Reading the interface between a minibinder and a NO VEIN C-terminal domain protein

The target, Protein NO VEIN C-terminal domain-containing protein (possibly just one domain of it): MAEQYFIDNYNKIDIFKGGDIEDARLFGDGYDFQVSLTQNIYLAEVKGIQENSGLFRLTNNEYNKAIEYKNDYIVTLVLNLKSKPRFLTIDNPIKNLIFEKRVYKQKETTEYHLKSKIS

The starting binder, 88 residues long: NLNEPDPGVSPAERAALVARAVAIAEAELARPDLPQRIRAFLRGIKRHVREVPNVRALGRQIAEKIEDPELRAFFLERFGFLPAERAQ

The predicted pose of the binder on its target:
């Protein structure tokens, strides 16, 4: 479970080391955790990937929050979930990755899908 | 709707609910040996009750979305006044 792995191991990620985490998964704010350090506050969105590479999506709320927080919005991938999990972080995913917008008219929802596999 | 004030709760009543929730979260966070999962959860509650206009709707959303039965029981035991109807 990618989110539990993050809770247990986030201190191994240099930008998060020593930070206090707040669980925001239940509030619909567009991120999973807030990590507070003395010098900065980061928003972490955790995505689990079963293999050593893969794709992920952002909901409309997640995408909009990433626009707002820019370099302080950190997509945190947990790859190899069923073997030796590892982290891969991408700050400011709107700037640093390429997404395809997908509008689902029947559900009235919008998602943003990473166009190229990340590893 | 979390983003709209609760029509059944005055501003003073909301402030009292927030103060009560914050005090409970702070008391629990002061415990030694609290698991990190519980600590992160309590910090999330403390921040969001201060920010969200409709704290009773927030309480109901939290109660509905918790999948872990032990965490749900913990939440309802300490924070059950948040999702509760006005009659308690």
């Amino acid at each position: 479970m990618a989110e539990q792995y993050f809770i247990d191991n986030y201190n191994k990620i240099d930008i998060f080391k020593g930070g206090d985490i707040e669980d925001a998964r239940l509030f619909g704010d567009g991120y999973d955790f807030q990590v507070s350090l003395t010098q900065n506050i980061y928003l972490a969105e955790v995505k689990g990937i079963q293999e050593n590479s893969g794709l992920f999506r952002l909901t409309n709320n997640e995408y909009n929050k990433a626009i707002e927080y820019k370099n302080d919005y950190i997509v945190t991938l947990v790859l190899n979930l069923k073997s030796k999990p590892r982290f891969l972080t991408i700050d400011n995913p709107i700037k640093n990755l390429i997404f395809e917008k997908r509008v689902y008219k029947q559900k009235e929802t919008t998602e943003y899908h990473l166009k190229s596999k990340i590893s | 709707n979390l983003n709209e004030p609760d029509p059944g709760v005055s501003p003073a009543e909301r402030a009292a609910l927030v103060a009560r929730a914050v005090a409970i979260a702070e008391a629990e966070l002061a415990r030694p040996d609290l698991p990190q999962r519980i600590r992160a959860f309590l910090r999330g509650i403390k921040r969001h009750v201060r920010e969200v206009p409709n704290v009773r709707a927030l309480g109901r959303q939290i109660a509905e979305k918790i999948e872990d039965p032990e965490l749900r029981a913990f939440f309802l035991e300490r924070f059950g006044f948040l999702p509760a109807e006005r009659a308690q």

The target site includes helical I7 and Y10, a largely acidic strand running from D20 to D23, neighbouring strand residue Q34, and a loop carrying L26, F27 and D29. The binder's second helix lies along this surface, while its third helix meets the loop. All structures and binding changes here are a computer model's predictions, not measurements. Every mutation is in the binder and is made on the running best, initially the starting design.

Trial 1. What follows from R43→Y, G44→N and R47→Y, all in the second helix? R43 forms a salt bridge with target D20, R47 pairs with target E22, and G44 lies lightly against the target.

Result: The variant is far less likely to bind, by the model, which cannot place it reliably. Removing both positive charges opposite an acidic strand is a plausible cause, though asparagine may also crowd position 44.

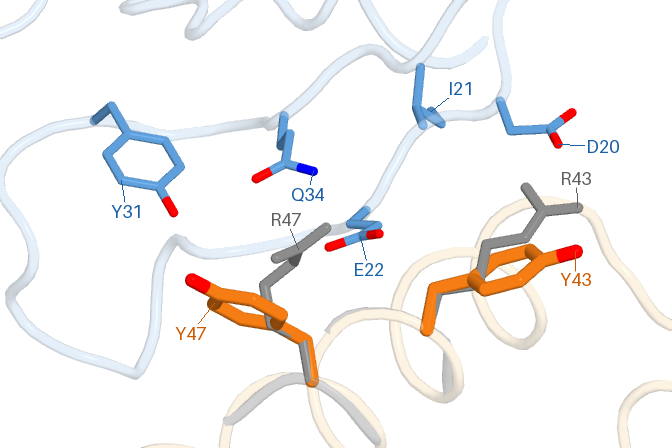
R47→Y and R43→Y overlaid on the earlier pose near target D20, E22 and Q34, with old side chains gray, new ones orange and target residues blue. The close-ups each come from a single predicted structure, whose polar contacts are dashed; a bond that most other predictions lack is treated as absent in the text.

Trial 2. How do L2→I, R47→N and I62→V fare? Loop residue L2 grazes target F27, I62 in the third helix rests against that ring, and R47 bonds to target E22 and Q34.

Result: The modelled interaction gets stronger, and this becomes the running best. N47 hydrogen-bonds to target E22, as does binder H48, which lets go of target D29. Binder I2 and V52 now meet target F27, and V62 meets target L26. Better nonpolar cover of the loop may help, and the salt bridge at 47 appears dispensable.

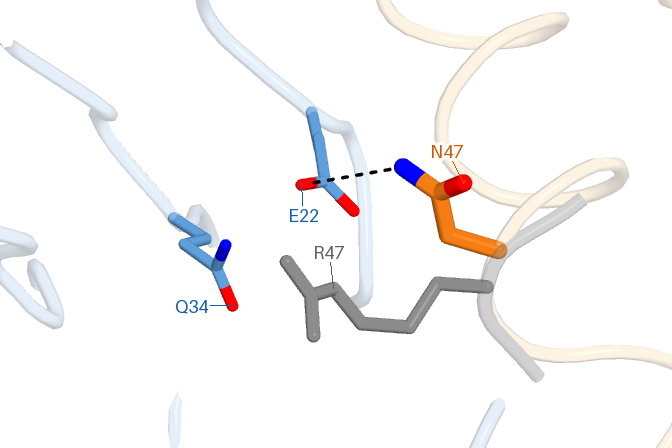
R47→N beside target E22 and Q34.

Trial 3. What about F41→G, H48→K and Q61→H? F41 only brushes target D23, H48 touches target E22 and F27, and Q61 hydrogen-bonds to the backbone of target L26.

Result: This design is predicted to bind more tightly, so all three mutations carry forward. K48 stays against target F27 and hydrogen-bonds to target Y31, H61 keeps the backbone bond, and binder L58 replaces V62 against target L26. Lysine may fit well because its hydrocarbon stem can lie on a ring while its charge suits the acidic surroundings.

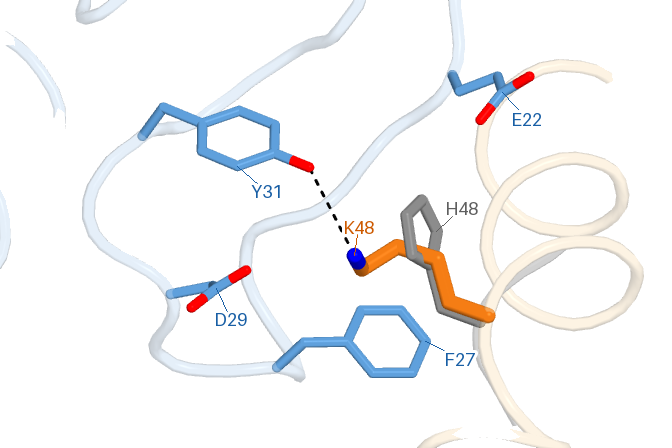
H48→K among target E22, F27, D29 and Y31.

Trial 4. What is the effect of N3→S, A40→P and V62→L? N3 and V62 skim target F27 and L26 respectively. A40, in the second helix, sits against target I21 and E22 and shares a backbone hydrogen bond with target D23.

Result: The combination is predicted to be strongly deleterious. P40 keeps the backbone bond and L62 reaches target L26, but binder Q36 loses target I7 and I21, and binder E51 nears the like-charged target D29. Proline may distort the helix enough to unseat its early turns.

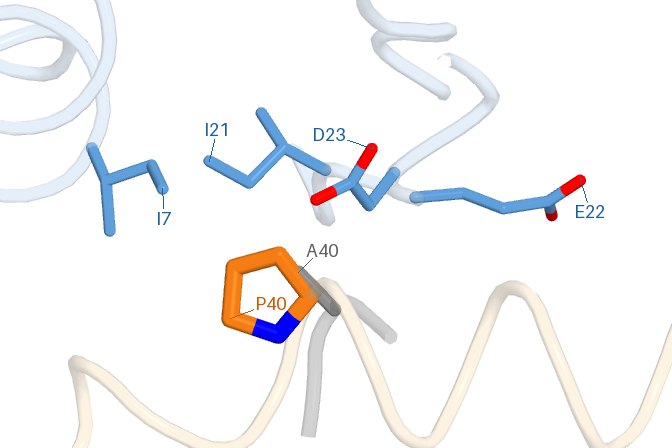
A40→P with target I7, I21, E22 and D23.

Trial 5. Where do A40→H, L58→R and I66→S lead? A40 nestles against the target strand, L58 in the third helix covers target L26 and F27, and loop residue I66 just reaches target L26.

Result: Predicted binding weakens sharply, and no dependable arrangement emerges. Histidine may be too large for position 40, while arginine brings a charge to a nonpolar patch.

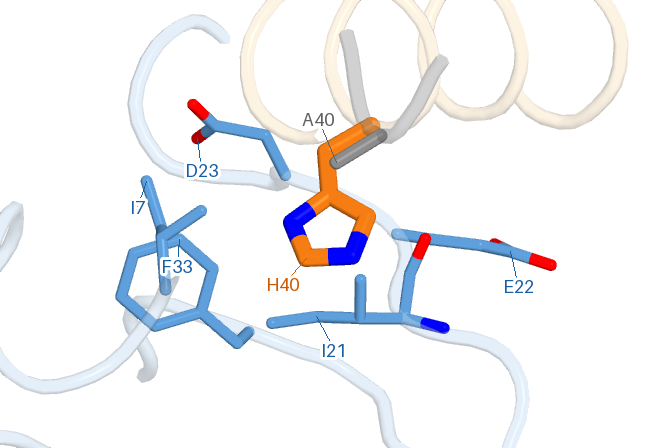
A40→H overlaid on the earlier pose near target I21, E22, D23 and F33.

Trial 6. How does the binder respond to A40→G, N47→Y and V62→I? A40 contacts target I21 to D23, N47 hydrogen-bonds to target E22, and V62 lightly meets target L26.

Result: The model finds binding much less likely and leaves the complex unresolved. Isoleucine at 62 was compatible with the starting interface, so suspicion falls on the other two. Glycine removes a methyl contact and destabilizes helices, and tyrosine may be too bulky beside target E22.

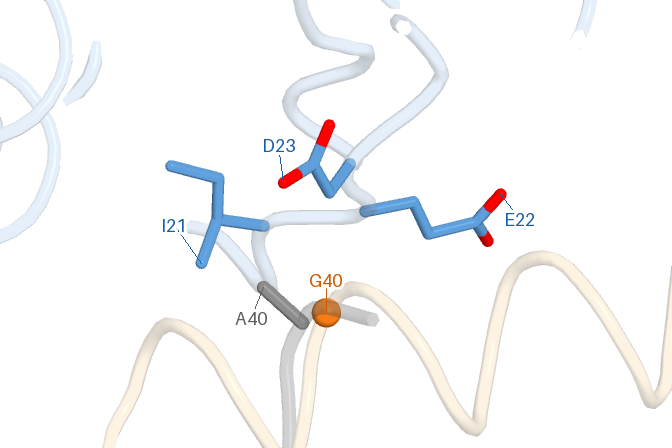
A40→G overlaid on the earlier pose beside target I21, E22 and D23.

Trial 7. What do A40→E and R43→E do? Both original residues touch target E22, and R43 forms its salt bridge with target D20.

Result: The pair is predicted to weaken binding greatly, leaving no trustworthy docking. Two new carboxylates facing an acidic strand probably bring repulsion where there was attraction.

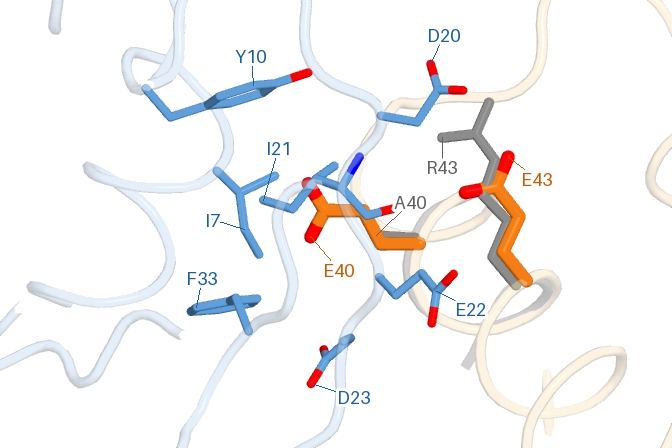
A40→E and R43→E overlaid on the earlier pose along target D20 to D23.

Trial 8. What comes of R37→K, G44→D and H61→N? R37 leans on target I7, G44 lies close to target E22, D23 and F27, and H61 bonds to the backbone of target L26.

Result: The modelled interaction gets much weaker, and the binder's placement is uncertain. Aspartate at 44 is the likeliest culprit, since it adds both bulk and negative charge beside acidic residues.

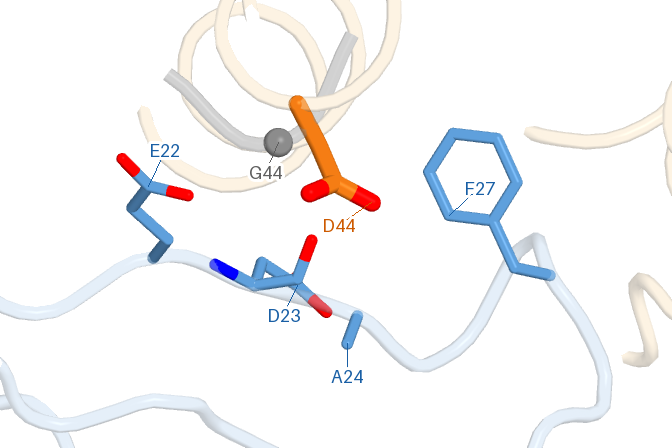
G44→D near target E22, D23, A24 and F27.

Trial 9. How do G44→E, L58→Q and K65→M turn out? G44 faces the end of the target strand, L58 lies on target L26 and F27, and K65 grazes target L26.

Result: A large loss of binding is predicted, with no settled complex. Glutamate may crowd and repel the strand, and glutamine makes the cover over the target loop more polar.

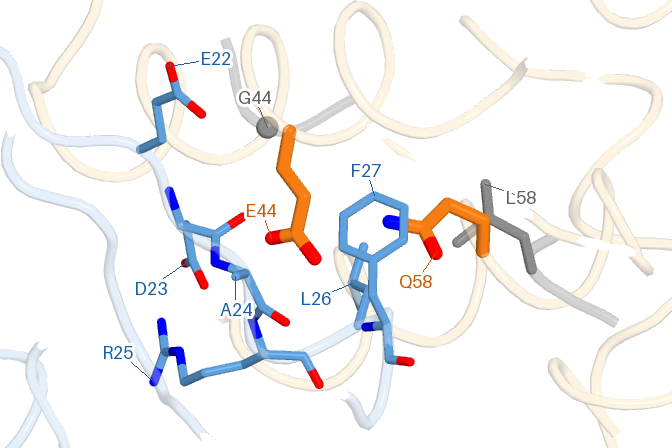
G44→E and L58→Q overlaid on the earlier pose near target E22, D23, L26 and F27.

Trial 10. What happens with R43→S, N47→I and K48→Y? R43 pairs with target D20, N47 bonds to target E22, and K48 touches target F27 and Y31.

Result: These mutations are predicted to be highly deleterious, and the model offers no reliable binding mode. They remove two positive charges and the hydrogen-bonding group at 47, probably leaving the target's acids short of partners.

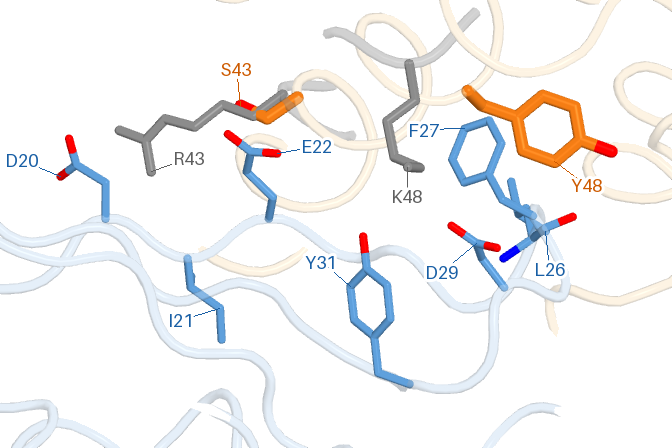
K48→Y and R43→S overlaid on the earlier pose near target D20, E22, F27 and Y31.

Trial 11. What changes with I2→L, R43→I and L58→M? I2 touches target F27, R43 lies along target D20 and E22, and L58 covers target L26 and F27.

Result: The variant is predicted to bind more weakly. L2 and M58 preserve their nonpolar contacts, whereas I43 retains only target E22 and binder K48 loses target Y31. Binder R39 takes over the salt bridge to target D20, which may cushion the loss of arginine at 43.

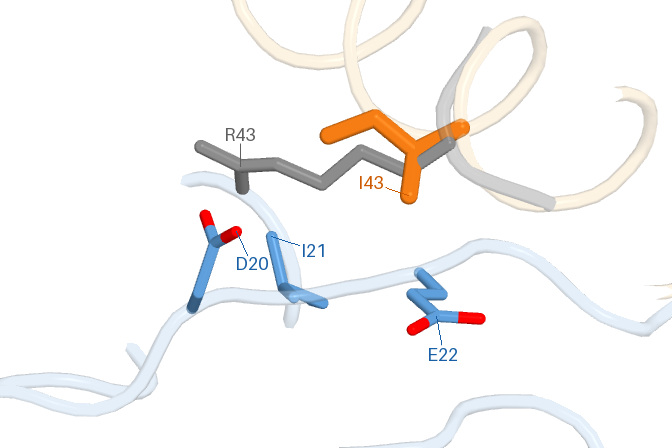
R43→I beside target D20, I21 and E22.

Trial 12. What is the outcome of R37→M and L58→Q? R37 rests on target I7, and L58 on target L26 and F27.

Result: By the model, binding becomes far less likely. M37 shifts to target Q4. Q58 still touches target F27 and bonds to the backbone of target L26, but binder H61 loses its own bond there, and binder E51 approaches target D29. Trading leucine's nonpolar contact for a bond that merely replaces another may be a poor exchange.

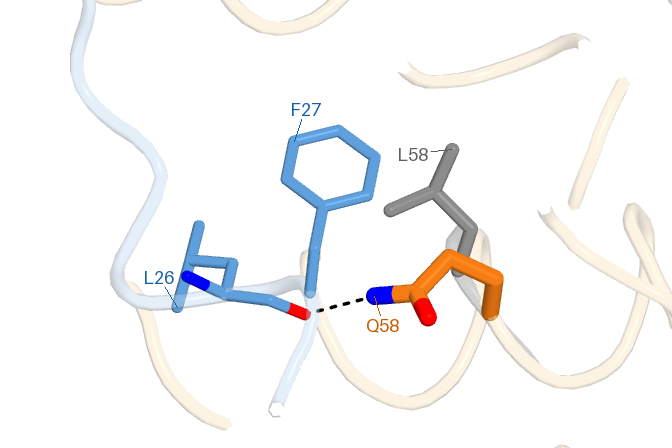
L58→Q beside target L26 and F27.

Trial 13. What should we expect of I2→F and G44→K? I2 sits against target F27, and G44 skims that ring along with target E22 and D23.

Result: Binding is predicted to weaken markedly, with no convincing fit. Lysine's charge ought to suit the neighbourhood, so lack of room at 44 would explain this trial and the earlier ones there. The larger residue at 2 may contribute too.

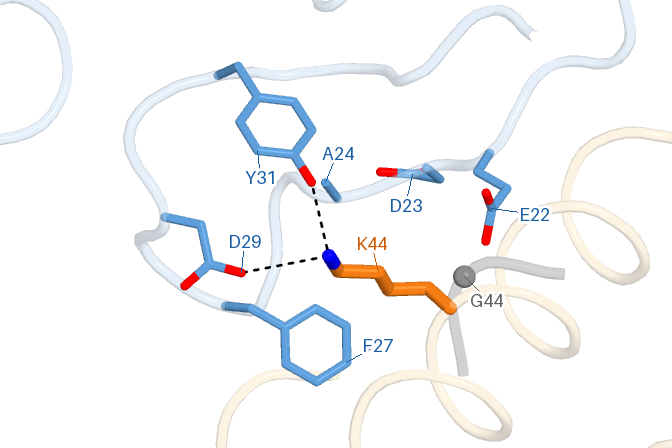
G44→K near target E22, D23, F27 and D29.

Trial 14. How do G41→F and N47→H compare with the running best? G41 makes only glancing contact with target D23, and N47 hydrogen-bonds to target E22.

Result: The pair is predicted to be beneficial and becomes the running best. H47 keeps the bond to target E22, while the restored F41 remains peripheral. The contacts do not explain the gain: binder R37, A40 and K48 all lose some, and binder E51 nears target D29. Replacing glycine may steady the helix.

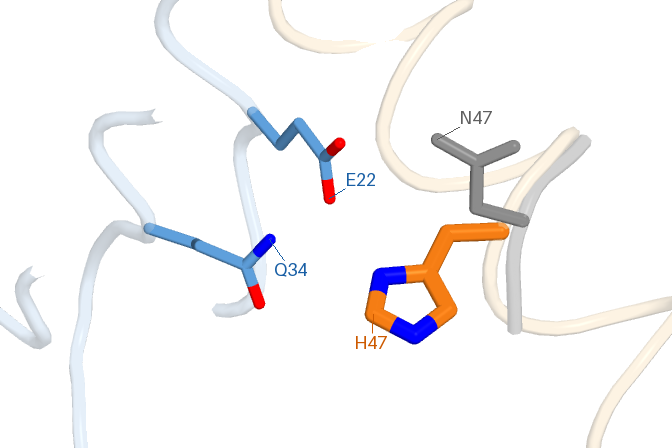
N47→H beside target E22 and Q34.

Trial 15. What results from R37→I, A40→V and L58→S? R37 brushes target Q4 and I7, A40 contacts target I21 and the D23 backbone, and L58 lies on target F27.

Result: The modelled interaction gets far weaker. V40 touches more of the target, including F33, but S58 hardly reaches target F27 and I37 only skims target Q4. Binder Q36 and H61 lose their hydrogen bonds to target Y10 and L26. Valine may wedge the helix out of position, so added contacts need not mean a better fit.

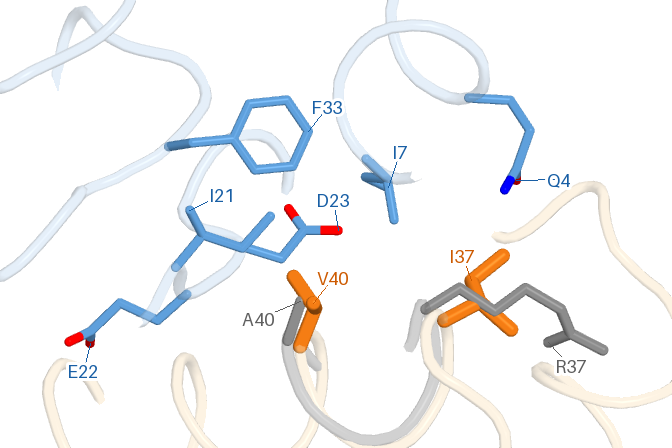
A40→V and R37→I near target Q4, I7, I21, E22 and F33.

Trial 16. What do A40→G and G44→K bring? A40 sits on target I21 and bonds to the D23 backbone, and G44, one turn along, grazes target E22, D23 and F27.

Result: The variant is predicted to bind much more weakly and cannot be positioned with confidence. Shrinking one residue apparently does not make room for enlarging the other, and either change could be harmful alone.

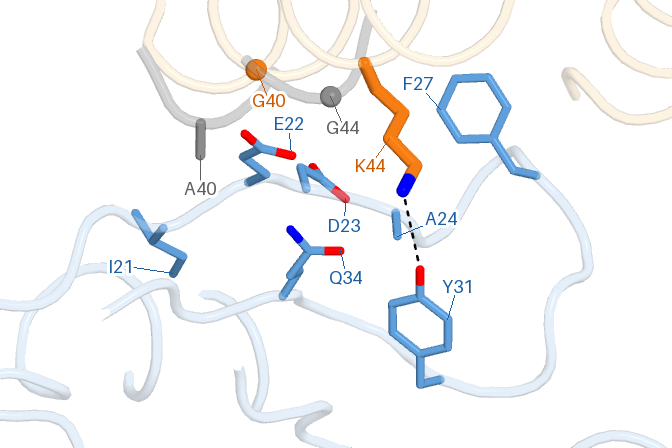
G44→K and A40→G near target I21, E22, D23 and F27.

Trial 17. How do Q36→W, A40→W and G44→R perform? Q36 lies against target I7 and I21 and hydrogen-bonds to target Y10, while A40 and G44 face the target strand.

Result: The set is predicted to be severely deleterious, and no credible complex forms in the model. Three large side chains on one helical face probably hold the binder away from the strand.

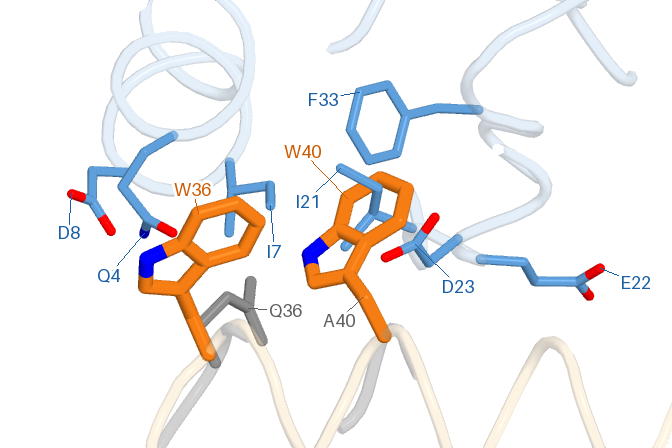
A40→W and Q36→W overlaid on the earlier pose near target I7, I21, E22 and F33.

The overall best is the design from trial 14: NINEPDPGVSPAERAALVARAVAIAEAELARPDLPQRIRAFLRGIKHKVREVPNVRALGRHVAEKIEDPELRAFFLERFGFLPAERAQ

It carries L2→I, R47→H, H48→K, Q61→H and I62→V, and is predicted to bind far more tightly than the start. Its interface is confidently modelled and includes a salt bridge from binder K48 to target D29.

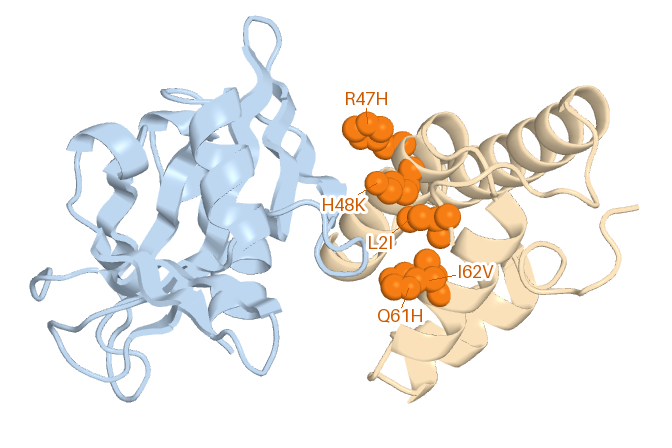
The final complex, with the target pale blue, the binder pale orange and side chains that differ from the start as orange spheres.

What does this target want? Because mutations came in groups, each preference is an inference. The predictions favor a helix lying close along the acidic strand, with alanine at binder position 40 and glycine at 44. Around this core they favor Q36 against target I7, Y10 and I21, arginine at 43 for target D20, histidine or asparagine at 47 for target E22, and lysine at 48 for target F27 and D29. At the target loop they favor nonpolar leucine at binder position 58 against F27, and a hydrogen-bonding residue such as histidine at 61 for the L26 backbone. They disfavor extra bulk at 40 or 44, glycine or proline at 40, acids facing the strand, loss of the charge at 43, tyrosine or isoleucine at 47, and polar side chains at 58.